The target was a nuclear pore complex subunit from unclassified Bacteroidota, possibly a single domain of it: MDVLNLKGTDDTPTIVLNAEEKVFNISGRSLPEDAASFYNPVLTWLDDFATTQSGVAMKFEVKLEYFNTASSKLLLDIFSKLESINSNNGNSVNLEWYYEDDDEDMMEAGEEYSELVELNFTLKQY

The starting antibody Fv, numbered sequentially along its heavy (H:) and light (L:) chains, was: VH: EVQLVESGGDLVKPGGSLKLSCAASRFKLSRSRMSWVRQTPDKRLEWVATIIVFVDLFYYPDSVKGRFTISRDNAKNTLYLQMSSLRSEDTAMYYCARSFNGALHYWGQGTSVTVSS VL: DVVMTQTPLSLPVSLGDQASISCRSSQSLLNSKGDNNLHWYLQKPGQSPKVLMYKASNRASGVSDRFSGSGSGTDFTLKISRVEAEDLGVYFCSQSRFAPYTFGAGTKLELK

Folding the sequences together gives this model.
Amino acid sequence: MDVLNLKGTDDTPTIVLNAEEKVFNISGRSLPEDAASFYNPVLTWLDDFATTQSGVAMKFEVKLEYFNTASSKLLLDIFSKLESINSNNGNSVNLEWYYEDDDEDMMEAGEEYSELVELNFTLKQY
Amino acid sequence: EVQLVESGGDLVKPGGSLKLSCAASRFKLSRSRMSWVRQTPDKRLEWVATIIVFVDLFYYPDSVKGRFTISRDNAKNTLYLQMSSLRSEDTAMYYCARSFNGALHYWGQGTSVTVSS
Amino acid sequence: DVVMTQTPLSLPVSLGDQASISCRSSQSLLNSKGDNNLHWYLQKPGQSPKVLMYKASNRASGVSDRFSGSGSGTDFTLKISRVEAEDLGVYFCSQSRFAPYTFGAGTKLELK
């Protein structure tokens, strides 16, 4: 599989998806002007992963300082694809959701996402 | 303690419209999963609508889809249910509720809606 | 739609009795995380419903340990070890695994 490596900006997260090295990470700030266009390569990459990979234990890391409402909908689409990957081809997914010590909004968002999809969420304070 | 107070229930004619309100206190609506549930005269409970506010997702059963709209005003900490094309089978006590872990942990006292000629 | 079947529909008791209420779902409520998305509510006369149990076996805050829930998949039971007057009312089960979310028809716990 090709590596997806998007360098973050002030308004867009860093995204690294590397099946060979087993690195799956979204980090930074998510305020893209067009969230659908920004996240489409991630959704496409996950679709390709679902059809080409089997028996993979994926640790998917999300470490966002902030995300807007448009991003929250696309993040749910990403997690739904991970739910499908977790259910098929002997793959498993553990989603690690990072939040800062005093960030109640980010902690609660992780809890809400964990109730919306059938994925194992590990909430990690830093 | 969490409090939910419904209002706006009334007697309306079939085909009419009504907007219910649910005033929430002691928690932020903007962080919440909220539902409307109705209890019909035969005492059965029926789920009517859910909003998951932080992702702006809205869910309805087929019985009300296209006729009812759940919405909110985060600044007023108030949930709404806009009902249109009302039918006699919409006659019920309407409750708003806040959910955690899939269960409706907090319920209001309800507001009564009667749809009758 | 997931059909929730409660039995019995009416349960006459004397105060101090043990009581048992059954809820059966038409589809498994056990998800891949190991949670049973089955919940119990009590509606006392003249009041709104109040949560008793969530995810089959967890008591909600402030609920007496006389209440216990058990079961998995499609078969669930609520037990009351010693019925008190404040326990009288209608008990509902519900499921939250599959939309549309659905409720059982209720079991009325009443004095003989």

All structures and effects on binding were computed with a model, not measured.

The first variant was H:Phe54Trp/H:Val55Thr, in CDR-H2. The phenylalanine lay against target Ala109, Glu112 and Tyr113, its backbone hydrogen-bonded to Ser72, while the valine touched Ser72 and Tyr113. The pair was predicted to be strongly deleterious. No reliable pose emerged, so excess bulk at H:54 and added polarity at H:55 were only possible explanations.

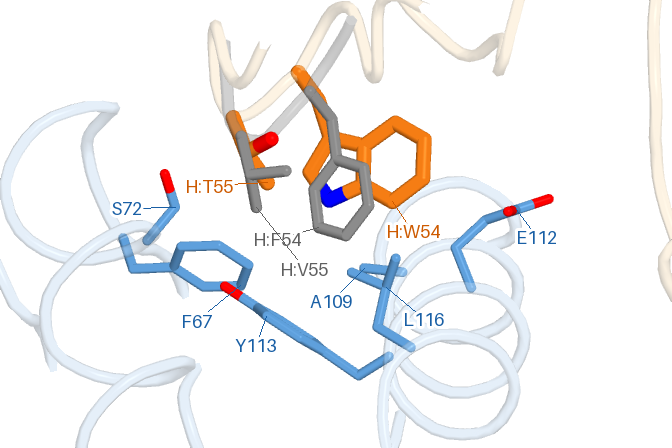
H:Phe54Trp/H:Val55Thr, with old side chains gray, new ones orange, and target residues including Phe67, Ser72 and Tyr113 blue. Each close-up shows one of several predicted models, with close polar atoms joined by dashes; the description keeps to bonds found in a majority of the models.

H:Arg31Lys/H:Asn101His replaced a CDR-H1 arginine salt-bridged to target Glu104, Asp105 and Glu108, and a CDR-H3 asparagine that grazed Glu115. The predicted effect was neutral, leaving the template unchanged. Lysine kept only the Asp105 bridge and histidine still grazed Glu115, suggesting that the other bridges were dispensable.

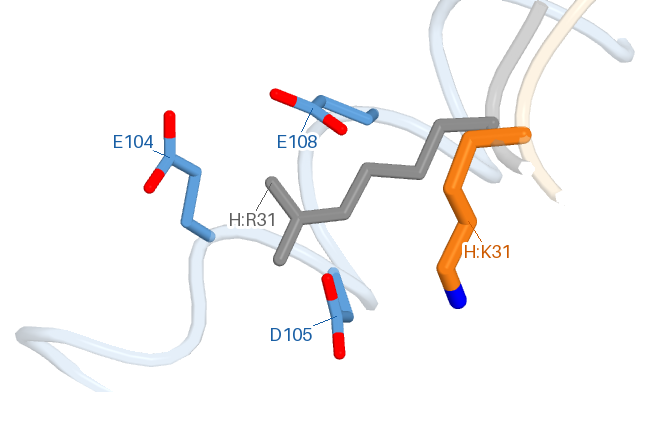
H:Arg31Lys beside target Glu104, Asp105 and Glu108.

L:Lys33Gln changed a CDR-L1 lysine that hydrogen-bonded to the backbone of target Ser114 and Leu119 and rested on Glu118 and Leu119. The modelled interaction got weaker. Glutamine kept these contacts and hydrogen bonds appeared elsewhere, so the contacts did not explain the result. Losing a positive charge near an acidic surface might have.

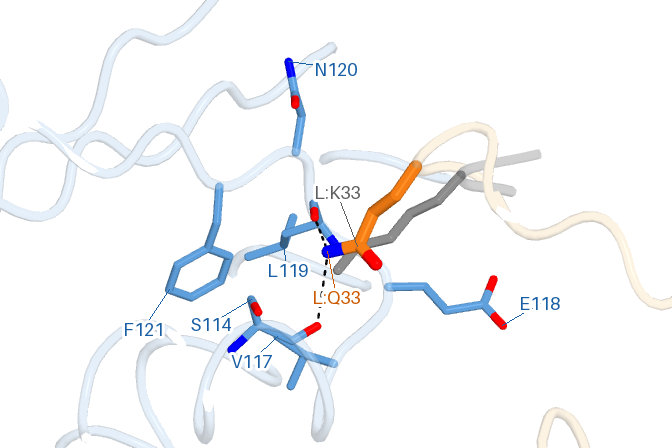
L:Lys33Gln with target Ser114, Glu118 and Leu119.

In H:Arg33Gly/L:Asn31Asp, the original arginine formed a salt bridge with target Glu112 and the asparagine touched Glu118. This variant was predicted to be deleterious. Glycine scarcely reached Glu112, aspartate sat against Glu118, and neighbouring light-chain hydrogen bonds were rearranged or lost. The missing bridge, repulsion between carboxylates, or both could have been responsible.

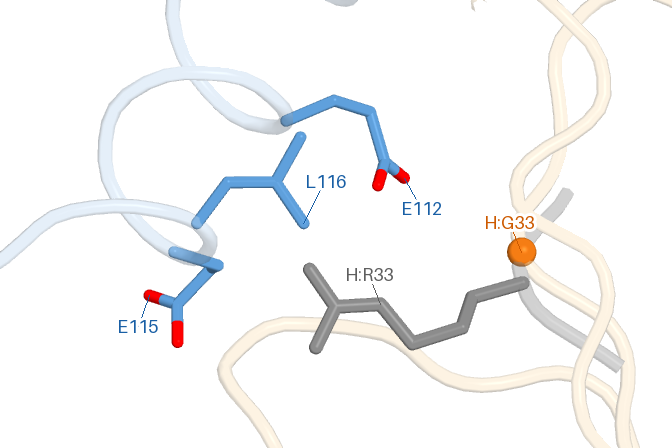
H:Arg33Gly near target Glu112, Glu115 and Leu116.

H:Ile52Pro/H:Phe54Leu altered an isoleucine resting on target Leu116 and the phenylalanine lying against Ala109, Glu112 and Tyr113. The modelled interaction became much weaker, with no dependable pose to inspect. Proline may have distorted the loop, or leucine may have filled the ring's space poorly.

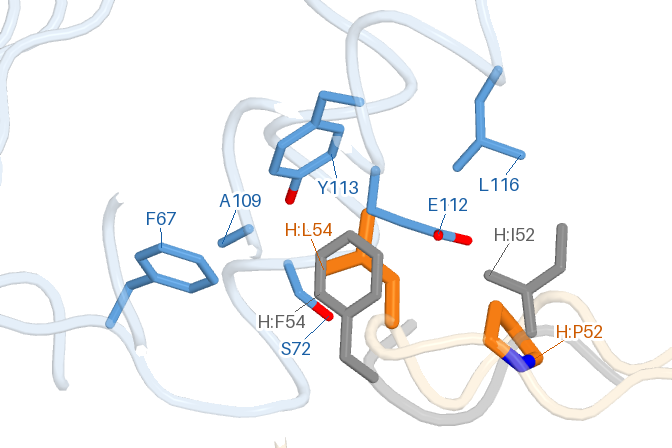
H:Ile52Pro/H:Phe54Leu with target Ala109, Tyr113 and Leu116.

H:Asn101His/H:Gly102Leu changed CDR-H3 residues that both only brushed target Glu115. It was predicted to be beneficial and became the template. Histidine remained peripheral, while leucine settled against Glu115, although L:Asp35 also came near that like charge. Covering the glutamate's aliphatic stem plausibly helped, but the leucine was never tested alone.

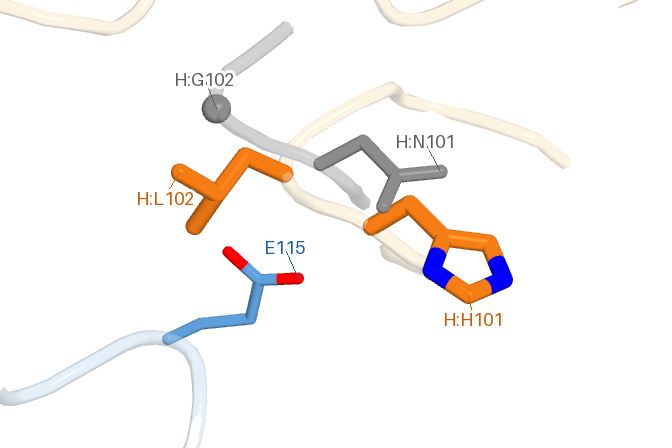
H:Asn101His/H:Gly102Leu beside target Glu115.

Next came H:Ser32Arg/H:Val55Leu. The serine had no stable partner, and the valine touched target Ser72 and Tyr113. The modelled interaction stayed about the same, and the template was retained. Arginine bridged to Glu108 and leucine additionally reached Leu76, so extra contacts did not translate into a predicted gain.

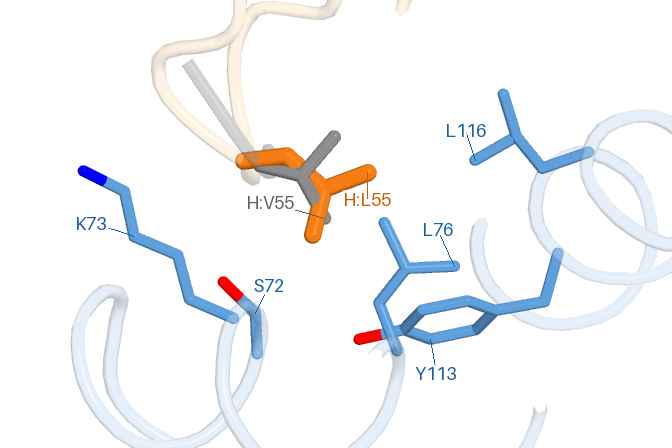
H:Val55Leu among target Ser72, Leu76 and Tyr113.

H:Lys28Leu/H:Phe54Trp replaced a lysine paired with target Asp105 and the phenylalanine nestled among Phe67, Ala109, Glu112 and Tyr113. The prediction was strongly deleterious. Leucine made no lasting contact, tryptophan lost Phe67, Ala109 and the backbone bond to Ser72, and CDR-L1 shed contacts. Both tryptophan variants had fared badly, suggesting an oversized ring, though neither isolated it.

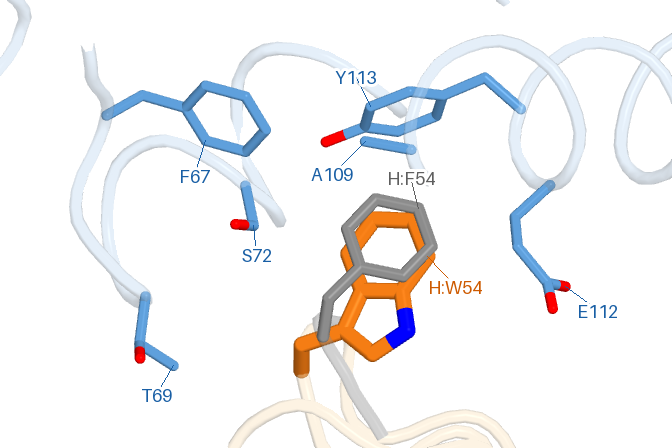
H:Phe54Trp with target Phe67, Ser72, Ala109 and Tyr113.

Before H:Arg33Lys/L:Ser32Phe, the arginine bridged to target Glu112 and the serine hydrogen-bonded to Glu118. The modelled interaction got stronger, making this the template. Lysine preserved the bridge and phenylalanine lay against Glu118. The pose shifted, bringing H:Phe100 and H:His101 onto target Met107 and H:Leu57 onto Leu116, while L:Lys33 gave up contacts. Better nonpolar packing was a likely reason, attributable to neither change alone.

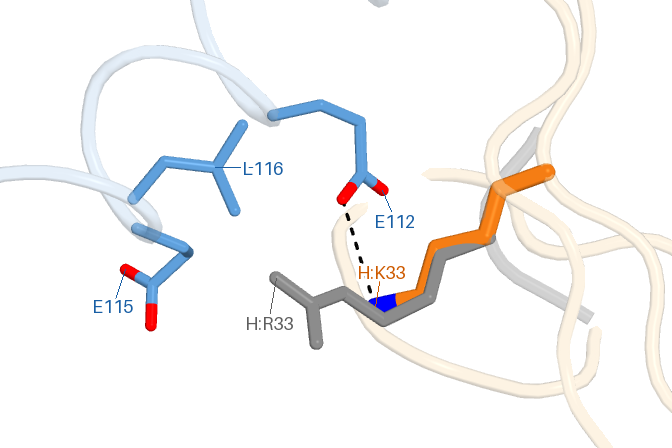
H:Arg33Lys near target Glu112, Glu115 and Leu116.

H:Val55Leu was then tried alone, at the valine touching target Ser72 and Tyr113. Predicted to be beneficial, it was carried forward. Leucine kept the same partners, while H:Asp56 and H:Leu57 lost contacts, so any better filling of space was an inference. Its earlier neutral showing may have reflected the accompanying H:Ser32Arg or the older pose.

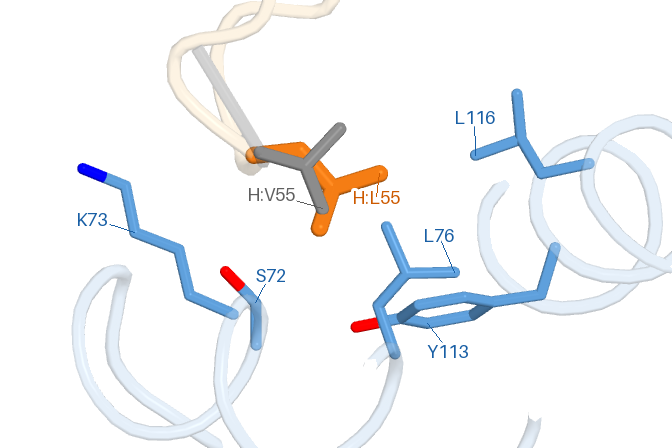
H:Val55Leu beside target Ser72, Lys73 and Tyr113.

H:Phe100Glu exchanged a CDR-H3 ring that lay across target Glu104, Met107 and Glu108. The modelled interaction got far weaker. Glutamate found no stable partner, the pose moved, and H:Phe54 lost its hold on Ser72 and Tyr113. The change probably both removed hydrophobic packing and introduced repulsion from the target's glutamates.

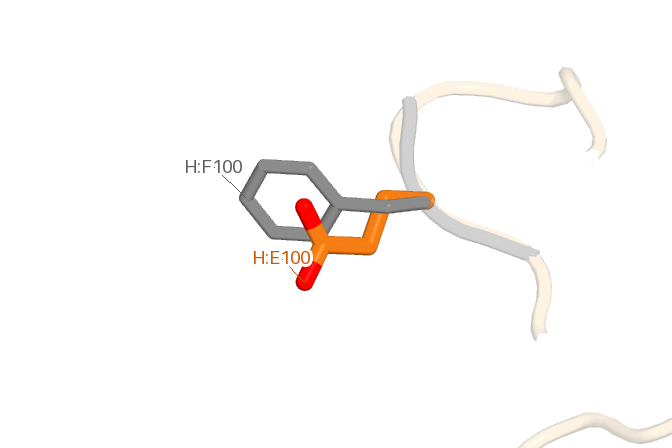
H:Phe100Glu, with the old binder overlaid on the new pose and no target residue near enough to draw.

H:Arg31Asn/H:Ser32Arg involved the arginine bridged to target Asp105 and its unengaged serine neighbour. The combination was predicted to be deleterious. Asparagine hydrogen-bonded to Asp105, and the new arginine bridged to Glu104, Asp105 and Glu108. However, H:His101 lost its backbone bond to Glu108 and L:Lys33 its bridge to Glu111. Where the charge sat seemed to matter more than adding bridges.

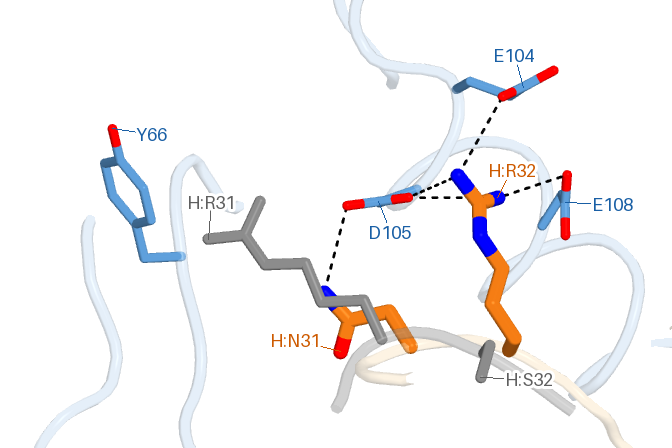
H:Arg31Asn/H:Ser32Arg with target Glu104, Asp105 and Glu108.

In H:Ile52Leu/H:Leu55Asn, the isoleucine had touched target Leu116, and the leucine Ser72 and Tyr113. A much weaker modelled interaction followed. H:Leu52 contacted Glu112 instead, and asparagine only skimmed Ser72, Lys73 and Leu76. As with threonine earlier, a polar residue may have suited H:55 poorly, though the altered shape at H:52 could also have contributed.

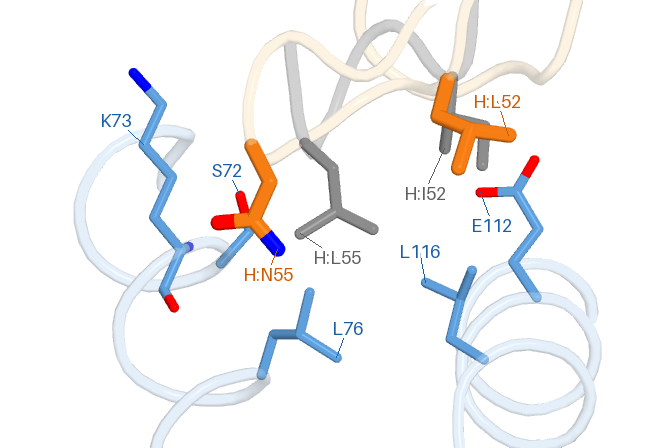
H:Ile52Leu/H:Leu55Asn near target Ser72, Leu76, Glu112 and Leu116, with the old binder overlaid on the new pose.

H:Arg31Asn/H:Arg98Pro replaced the arginine paired with target Asp105 and a CDR-H3 arginine that just reached it. The predicted effect was deleterious. Asparagine again hydrogen-bonded to Asp105, and proline had no lasting contact. This fitted a preference for positive charge at H:31, although proline might also have strained its loop.

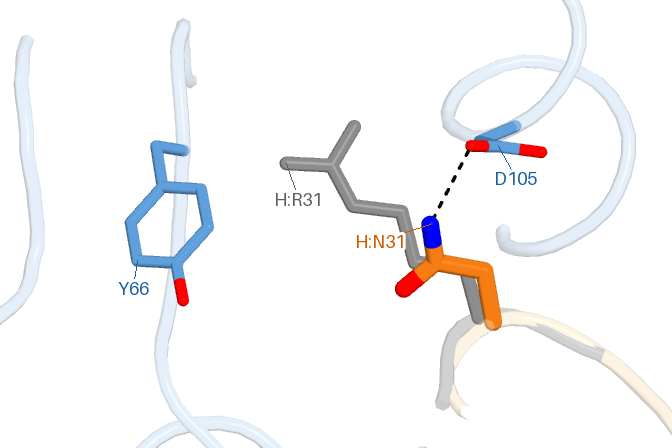
H:Arg31Asn beside target Tyr66 and Asp105.

L:Ser96Thr/L:Phe98His changed CDR-L3 residues with no persistent target contact. It was predicted to be neutral and was not kept. Threonine grazed target Glu115, histidine stayed unengaged, and L:Lys33 lost its Glu111 bridge. Both positions were probably too peripheral to matter much.

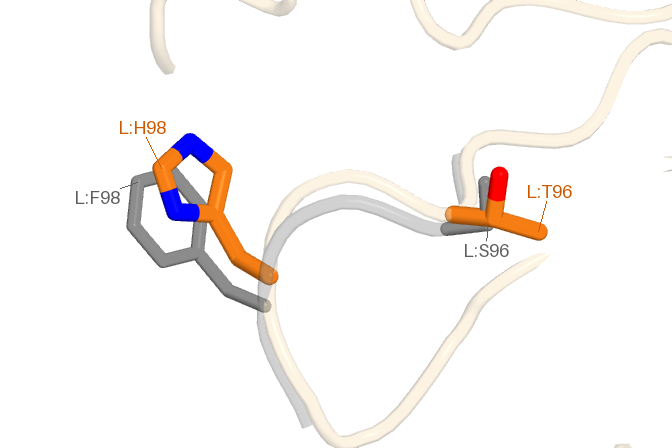
L:Ser96Thr/L:Phe98His, with no target residue close enough to show.

H:Arg98Asn/L:Asn31His altered the arginine at the edge of target Asp105 and an asparagine now hydrogen-bonded to Glu115. The modelled interaction weakened. H:Asn98 made no stable contact, while histidine leaned on Glu115 and bonded to the Ser114 backbone. Losing the positive charge or the Glu115 hydrogen bond may have outweighed new salt bridges from L:Lys33 and L:Arg97.

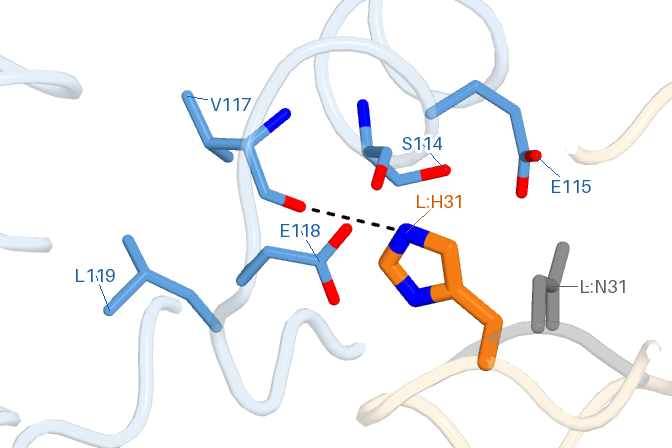
L:Asn31His with target Ser114, Glu115 and Glu118.

The best design carried H:Arg33Lys/H:Val55Leu/H:Asn101His/H:Gly102Leu/L:Ser32Phe and had a confidently predicted interface, with a modelled interaction far stronger than at the start: VH: EVQLVESGGDLVKPGGSLKLSCAASRFKLSRSKMSWVRQTPDKRLEWVATIIVFLDLFYYPDSVKGRFTISRDNAKNTLYLQMSSLRSEDTAMYYCARSFHLALHYWGQGTSVTVSS VL: DVVMTQTPLSLPVSLGDQASISCRSSQSLLNFKGDNNLHWYLQKPGQSPKVLMYKASNRASGVSDRFSGSGSGTDFTLKISRVEAEDLGVYFCSQSRFAPYTFGAGTKLELK

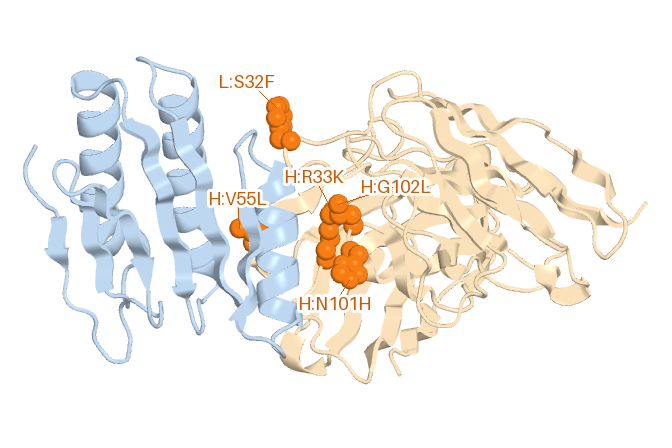
The final complex, with the target pale blue, the binder pale orange and side chains differing from the start as orange spheres.

Overall, the predictions favored hydrophobic anchors flanked by positive charge on this acidic, largely helical site. In CDR-H2, that meant H:Phe54 among target Phe67, Ala109, Glu112 and Tyr113, H:Leu55 against Ser72 and Tyr113, and H:Ile52 on Leu116. In CDR-H3, it meant aromatic H:Phe100 over Met107. The best design also placed H:His101 on Met107, H:Leu102 against Glu111 and Glu115, and L:Phe32 on Glu118, though each arrived with another change.

Around these anchors, the predictions favored arginine or lysine at H:31 and H:33, facing target Asp105 and Glu112, and lysine at L:33 near Glu111. Less certainly, they favored asparagine at L:31 for hydrogen bonding to Glu115. They argued against glutamate at H:100 and against neutralizing those basic positions. On the evidence of paired changes only, they also disfavored tryptophan or leucine at H:54, polar residues at H:55, and replacing H:Ile52 or H:Arg98.